# A minibinder at the tryptophan loop of a GNAT acetyltransferase

A tryptophan, borne on a loop just ahead of a Gly-Arg-Gly stretch, was the most distinctive residue of this site on a GNAT family acetyltransferase. It offered a broad aromatic face beside a run of polar backbone groups.

Target sequence: MARTELPDKIETERLVLRVRTVADAEDIFDYASLPEVAYSAGFPPVKTLEDEIYYLEHILPERNQKENLPAGYGIVVKGTDKIVGSIDFNHRHEDDVLEIGYTLHPDYWGRGYVPEAARALIDLAFKELGLHKIELTCFGYNLQSQRVAEKLGFTLEACIRDRKDAQGNRCDSLIYGLLRSEWEVI

Starting 65-residue minibinder: MSEKLQKILEELRERYGKDPLRLGAALMIQLTMQGLTPEEAFAFYKENGIDVSMAELDKYDDIGN

This is the structural model for those sequences.
């Protein structure tokens, strides 16, 4: 029986990671509607605020229940009350192997917020969910996300050549992995 | 292709035009999605007056996956 319970809030040096509600839809739409955010994360840009509300009310909870996933988080910079990014486990590969994904509003890029949020979530997930491994997938053209995976200590495990992205363009799909035993040494 | 790339640049300049690193990071994502190599994307930067290096972009973490 896979464990999925994580706290509603995680604090880091500069961030609060907290569960999202429909009240956050406008903040999330601000970045999820941008092509440079959405396509690199593997989904088409959200077209309307109503689509974001529907995602939060229906698609996200149904996915999490169907795949037995923990609740995901919005990223809040301390000193504000605005969600400026998301960090989730978005897929279950095995009872003890989850895939992590994240997005961030472009106004907040370049400050190390994603690595900071990811370290906190990964640490908690290994400790509380009994995970053996965490995986991360990114497109070969997404060089900055590859850099994040490397900074977090992930190992490149596969290059699936010539797949299709959300627009139907051909690109490589890279799979990174992080073992629990590797995290405890780091 | 050139007309499409110029439209992308116009839209991104409207959003990020006073921040060359943010403009360059967003543009790299969209140009490579259109099938350009990073080398071709940097040629596009040069043609359009965007002064951003790979080393500067390589330090620009936080872009989603």
């Amino acid at each position: 029986m896979a464990r999925t319970e994580l706290p509603d809030k995680i604090e880091t040096e500069r961030l609060v990671l907290r569960v999202r509600t429909v009240a956050d839809a406008e903040d999330i739409f601000d970045y999820a509607s941008l092509p440079e955010v959405a396509y690199s994360a593997g989904f088409p840009p959200v077209k309307t605020l109503e689509d974001e509300i529907y995602y939060l009310e229906h698609i996200l909870p149904e996915r999490n229940q169907k795949e037995n996933l923990p609740a995901g988080y919005g990223i809040v910079v301390k000193g504000t009350d605005k969600i400026v990014g998301s960090i989730d486990f978005n897929h279950r590969h095995e009872d003890d192997v989850l895939e992590i994904g994240y997005t961030l509003h472009p106004d907040y890029w370049g400050r190390g917020y994603v690595p900071e949020a990811a370290r906190a979530l990964i640490d908690l997930a290994f400790k509380e969910l009994g995970l053996h491994k965490i995986e991360l997938t990114c497109f070969g053209y997404n060089l900055q996300s590859q850099r994040v995976a490397e900074k977090l200590g992930f190992t490149l495990e596969a290059c699936i050549r010539d797949r299709k992205d959300a627009q139907g363009n051909r690109c490589d799909s890279l799979i990174y992995g992080l073992l629990r035993s590797e995290w405890e040494v780091i | 292709m050139s007309e499409k790339l110029q439209k992308i640049l116009e839209e991104l300049r409207e959003r990020y035009g006073k921040d060359p690193l943010r403009l360059g990071a967003a543009l790299m994502i969209q140009l490579t999605m259109q099938g350009l190599t990073p080398e071709e994307a940097f040629a596009f930067y040069k043609e359009n007056g965007i002064d951003v290096s790979m080393a500067e972009l390589d330090k620009y973490d936080d872009i989603g996956n």

The binder's second helix lay against target Trp109 and Glu36, and its first helix also reached Glu36. Its C-terminal tail ran past the tryptophan loop to the target strands bearing Tyr102 and Thr137.

All structures were computed, and each effect came from comparing predicted interfaces rather than from measurement. Every mutant was made from the current lead, the best design up to that point.

## 1. Gln30Met and Met33Ser

In terms of binding the target, Gln30Met with Met33Ser was predicted to make the binder far superior to the starting design. In helix 2, Met30 settled against target Pro35 and Glu36, which glutamine had only grazed. The small, polar Ser33 gave up target Tyr39 but kept Tyr141 and hydrogen-bonded to Gln167, as did binder Gln34. Either swap could have supplied the gain, and both were carried forward.

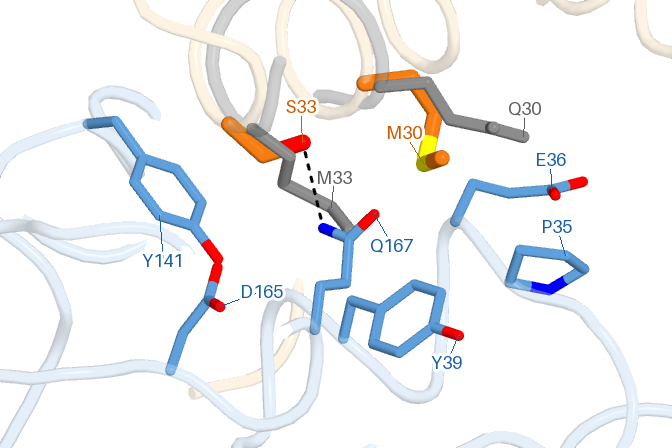
Gln30Met and Met33Ser, with old side chains gray and new ones orange, among blue target residues including Pro35, Glu36, Tyr141 and Gln167. Each close-up shows one of several predicted models, with close polar atoms joined by dashes; the description keeps to bonds found in a majority of the models.

## 2. Met30Tyr and Asp62Leu

The Met30Tyr and Asp62Leu mutant showed greatly reduced predicted binding. In the binder's tail, Asp62 had hydrogen-bonded to the target backbone from Gly110 through Val114. Leucine's side chain could make no such bonds and scarcely met the target, while Tyr30 kept target Pro35 but lost Glu36. The missing carboxylate seemed the likelier cause, though it was not tested alone.

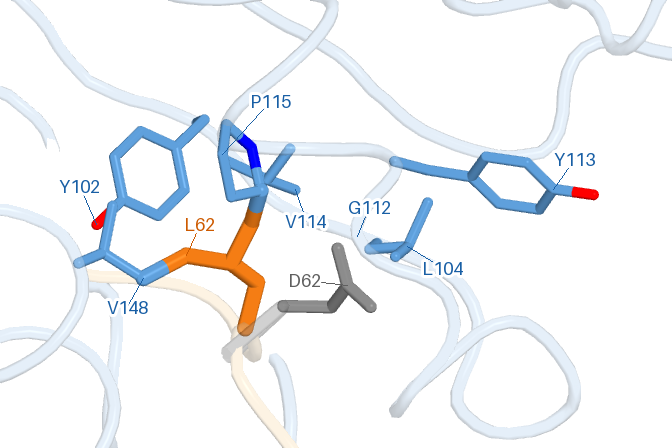
Asp62Leu beside target Leu104, Gly112, Tyr113 and Val114.

## 3. Ile29Phe

Ile29Phe gave a binder expected to hold more tightly than the current lead. Isoleucine at this helix 2 position had rested only on target Trp109, whereas the phenyl ring reached Glu36, Tyr39, Ser40, Tyr141 and Asn142. Binder Ala26 took up contact with the tryptophan, and the Gly64 backbone bonded to target Ser40. The ring apparently filled an underused hollow, and the swap was kept.

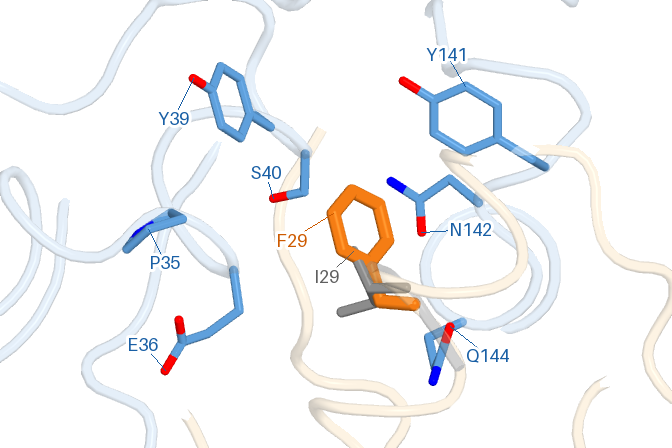
Ile29Phe among target Glu36, Tyr39, Ser40, Tyr141 and Asn142.

## 4. Arg22Glu and Ile63Val

In comparison to the current lead, the binder carrying Arg22Glu and Ile63Val showed a large loss of predicted affinity. Arg22 in helix 2 had bonded to the backbone of target Pro106 and Trp109, and Ile63 in the tail had lain against Trp109 and Gln144. The mutant could not be placed reliably, so there were no new contacts to interpret.

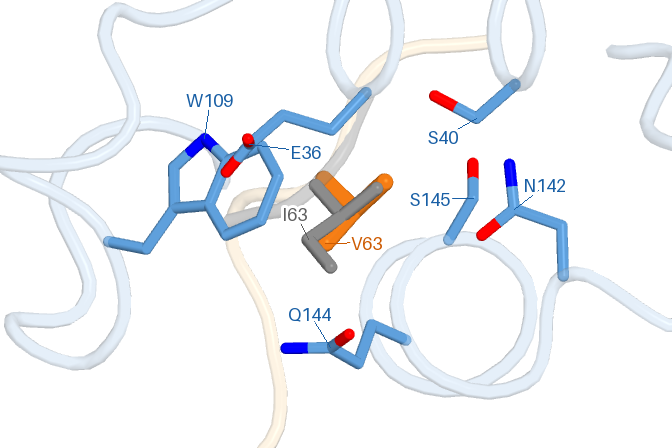
Ile63Val with target Ser40, Trp109 and Gln144.

## 5. Met30Tyr and Ile63Trp

The pairing of Met30Tyr and Ile63Trp was predicted to underperform the current lead by a wide margin. Yet Tyr30 added hydrogen bonds to target Glu36, and Trp63 to Ser40 and Asn142. Elsewhere, binder Arg15, Arg22 and Ala26 lost their packing against target Leu34, Pro106 and Trp109, respectively. The added bulk may have shifted the helices from their seat.

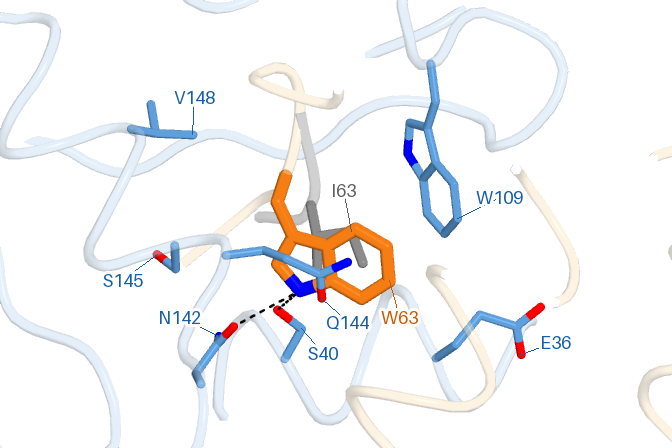
Ile63Trp among target Ser40, Trp109, Asn142 and Ser145.

## 6. Phe29Leu and Gly64Ser

For binding the target, Phe29Leu with Gly64Ser was modelled as inferior to the current lead. Leu29 retained target Ser40 and Asn142 but fell short of Glu36 and both tyrosines. Ser64 found target Thr103 and the Leu104 backbone, while its neighbour Asn65 lost target Ile100 and Leu136. A less well filled hollow and a disturbed tail were both plausible costs.

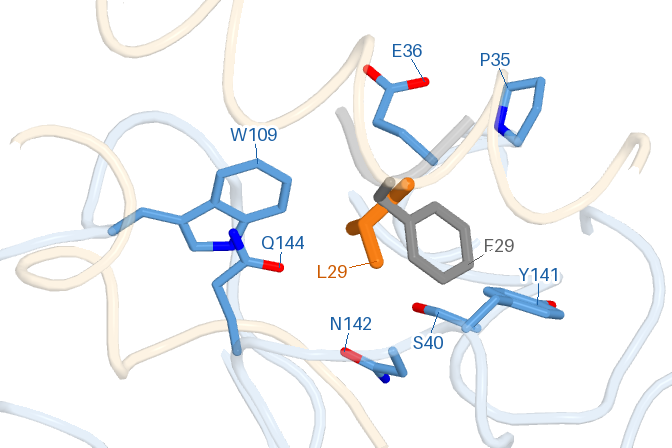
Phe29Leu near target Ser40, Tyr141 and Asn142.

## 7. Leu57Arg

The Leu57Arg mutant showed sharply reduced computed binding. Neither side chain at this helix 4 position made lasting contact with the target, so the interface did not explain the result. Replacing a hydrophobic residue with a charged one may have unsettled the binder's own fold just ahead of the tail.

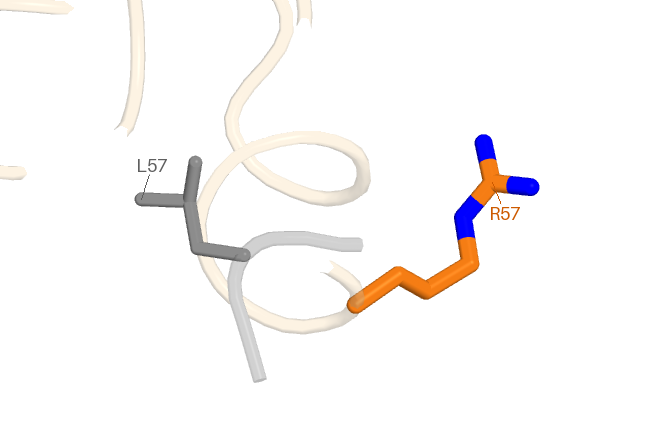
Leu57Arg, with no target residue near enough to be drawn.

## 8. Arg22Glu and Gln34Asp

Arg22Glu with Gln34Asp gave a binder expected to be much looser than the current lead. Glu22 bonded to the backbone of target Asp107 instead of Pro106 and Trp109, and brought its negative charge close to that aspartate. Further along helix 2, the shorter Asp34 lost the bond to target Gln167. Repulsion and lost hydrogen bonds could each have contributed.

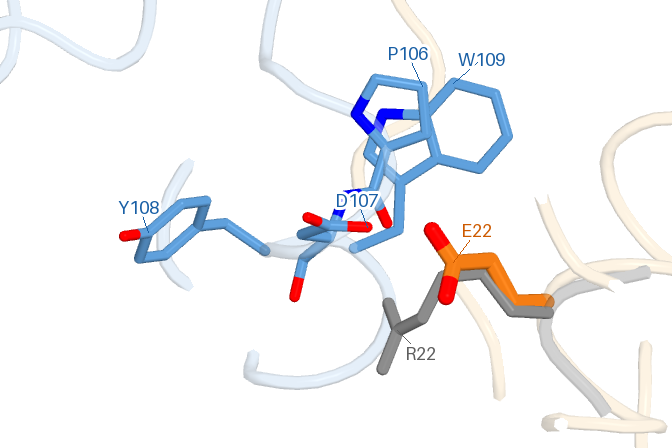
Arg22Glu beside target Pro106, Asp107, Tyr108 and Trp109.

## 9. Ala26Lys and Met54Gln

Compared with the current lead, the binder carrying Ala26Lys and Met54Gln suffered a steep loss of predicted affinity. Ala26 in helix 2 had fitted against target Glu36 and Trp109, whereas Met54 in helix 4 only brushed Arg147. No dependable arrangement emerged for the mutant. Lysine may have been too long for the space, despite the nearby acid, but this remained conjecture.

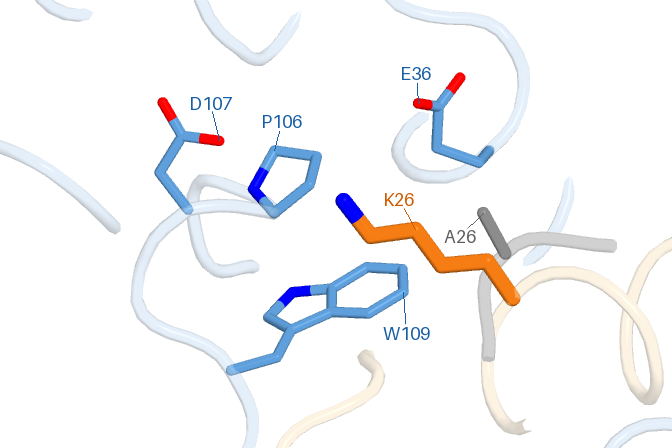
Ala26Lys with target Glu36, Pro106, Asp107 and Trp109.

## 10. Phe42Leu and Lys59Asp

Together, Phe42Leu and Lys59Asp were predicted to outperform the current lead. Position 42 in helix 3 stayed clear of the target, and Asp59 in the tail merely skimmed target Gly110, Arg111 and Lys151. Binder Pro38 and Asp61 gained packing against target Leu143 and Gln144, respectively, although Asp62 lost its bond to the Arg111 backbone. An acid may have suited this basic neighbourhood better than lysine, but neither swap was isolated. Both were carried forward.

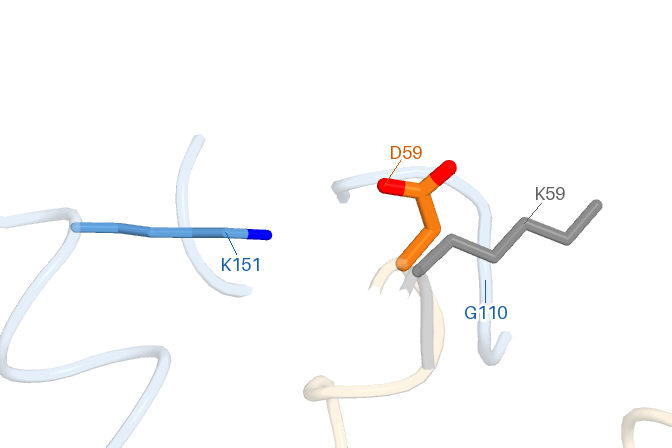
Lys59Asp near target Gly110 and Lys151.

## 11. Ala25Gln and Ile63Val

In terms of predicted binding, Ala25Gln with Ile63Val made the binder inferior to the current lead. Gln25 in helix 2 still touched target Trp109 but lost the backbone bond to Gln144. Val63 kept isoleucine's partners and added a backbone bond to target Ser145. Binder Ala26 and Thr32 lost their packing against target Trp109 and Tyr141, suggesting that the helix sat less snugly.

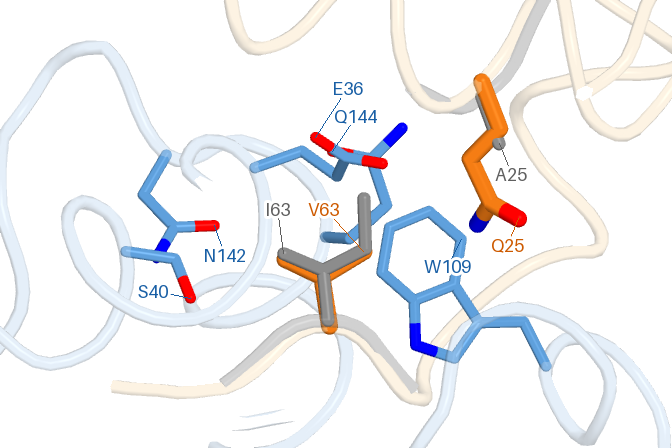
Ala25Gln and Ile63Val around target Trp109, Asn142 and Gln144.

## 12. Phe29Met and Asp58Gln

The Phe29Met and Asp58Gln mutant showed reduced modelled binding. Flexible Met29 reached target Ser40, Tyr141 and Asn142 but, like leucine before it, missed Glu36 and Tyr39. In helix 4, neutral Gln58 forfeited a salt bridge to target Arg147. New bonds from binder Asp62 to the target loop apparently did not make up the difference.

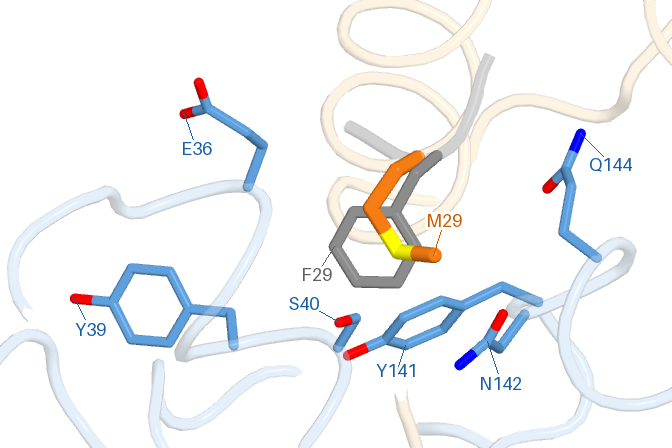
Phe29Met among target Glu36, Tyr39, Ser40 and Tyr141.

## 13. Ala25Met and Asp59Thr

With Ala25Met and Asp59Thr, the binder was computed to be looser than the current lead. Met25 kept target Trp109 but, like glutamine, lost the backbone bond to Gln144, hinting that the position had little spare room. Thr59 shed a negative charge and leaned on target Gly110. Binder Asp61 gained bonds to the target loop, while Arg22 and Tyr60 let go of target Asp107 and Trp109.

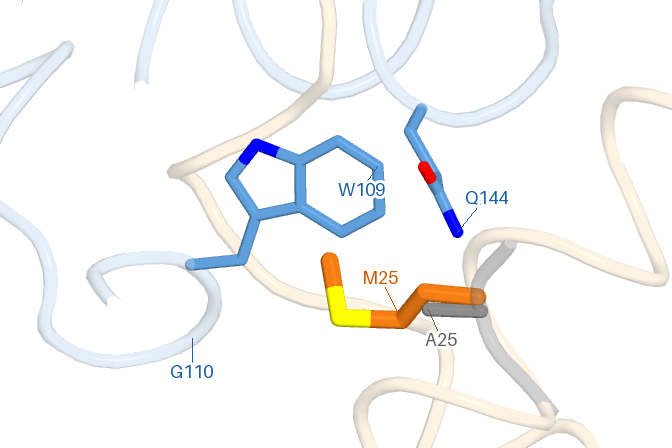
Ala25Met beside target Trp109, Gly110 and Gln144.

## 14. Asp59Trp and Asn65Tyr

Relative to the current lead, the binder carrying Asp59Trp and Asn65Tyr showed a loss of predicted affinity. The terminal Asn65 had hydrogen-bonded to the backbone of target Ile100, Tyr102 and Thr137. Tyrosine, perhaps too large for that niche, lost these bonds and only glanced off target Gly110. Trp59 found no stable partner on the target.

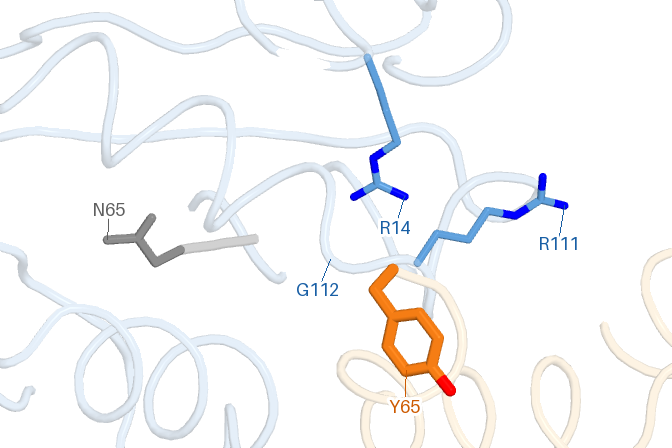
Asn65Tyr, with the old binder laid onto the new pose, near target Arg14, Arg111 and Gly112.

## 15. Tyr16Val

Tyr16Val was predicted to fall far behind the current lead. From helix 1, tyrosine had hydrogen-bonded to target Glu36 and lain against both it and Pro106. Valine, short and without a hydroxyl, held neither. Binder Arg15 and Ala25 also lost packing against target Leu34 and Trp109, so the ring probably braced a wider patch. A new salt bridge from binder Arg22 to target Asp107 did not compensate.

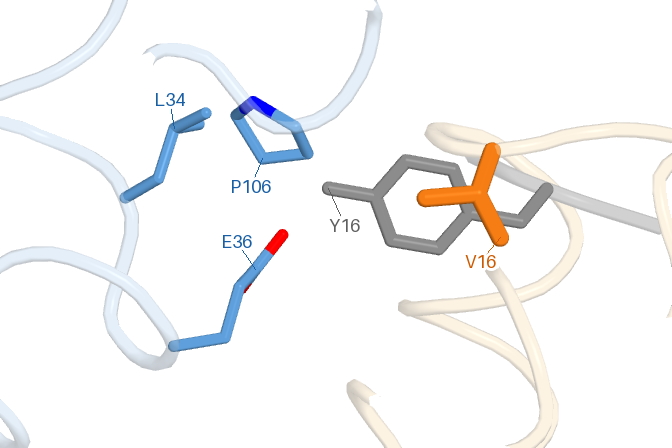
Tyr16Val with target Leu34, Glu36 and Pro106.

## 16. Ser33Leu and Asp62Ile

For binding the target, Ser33Leu with Asp62Ile was expected to be inferior to the current lead. Leu33 regained target Tyr39 but lost the bonds to Gln167 and Asn169, and binder Gln34 also released Gln167. Ile62 left the tryptophan loop and rested only on target Gln144. At both positions, hydrophobic contact seemed a poor exchange for hydrogen bonds.

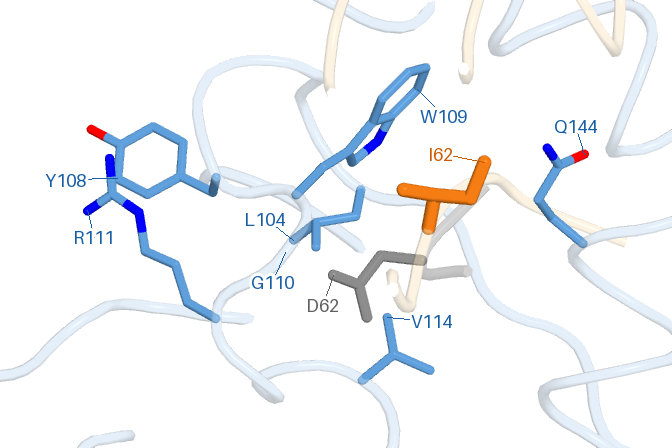
Asp62Ile among target Leu104, Trp109, Gly110 and Gln144.

## What the target wanted

The best design was mutant 10, which combined Ile29Phe, Gln30Met, Met33Ser, Phe42Leu and Lys59Asp. It was predicted to bind far better than the starting design, and its interface was modelled with confidence.

Final sequence: MSEKLQKILEELRERYGKDPLRLGAALMFMLTSQGLTPEEALAFYKENGIDVSMAELDDYDDIGN

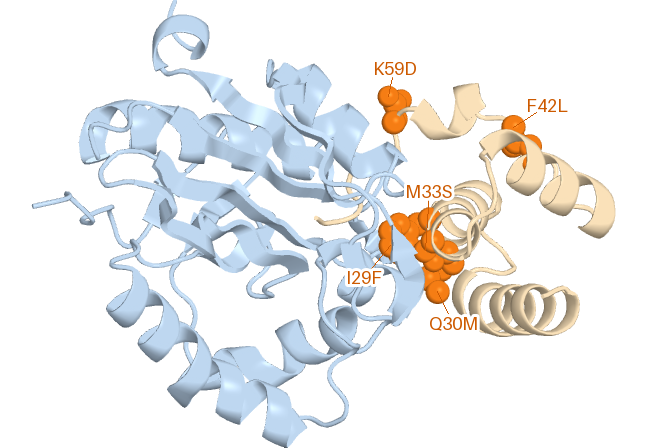
The final complex, with the target pale blue, the binder pale orange and side chains that differ from the start as orange spheres.

On binder helix 2, the predictions favored phenylalanine at position 29, spanning target Tyr39 and Tyr141; this was the only gain traced to a single swap. Around it they favored alanines at 25 and 26 against target Trp109, methionine at 30 over Pro35, and neutral hydrogen-bonding side chains at 33 and 34 facing Gln167. Binder Tyr16 and Arg22 held the patch around target Glu36, Pro106 and Asp107.

In the tail, the predictions favored Asp62 at the backbone of the tryptophan loop, a medium-sized Ile63 against the indole, and Gly64 leading to Asn65 at the target's strands. Binder acids at 58, 59 and 61 lay near target Arg111, Arg147 and Lys151.

The predictions disfavored hydrophobic residues at binder position 62, an acid at 22, and added bulk at 25, 26, 30, 63 or 65, although all these lessons came from paired swaps. The clearest warnings came from single swaps: valine in place of the tyrosine at 16, and arginine in place of Leu57, a residue that mattered without steadily touching the target.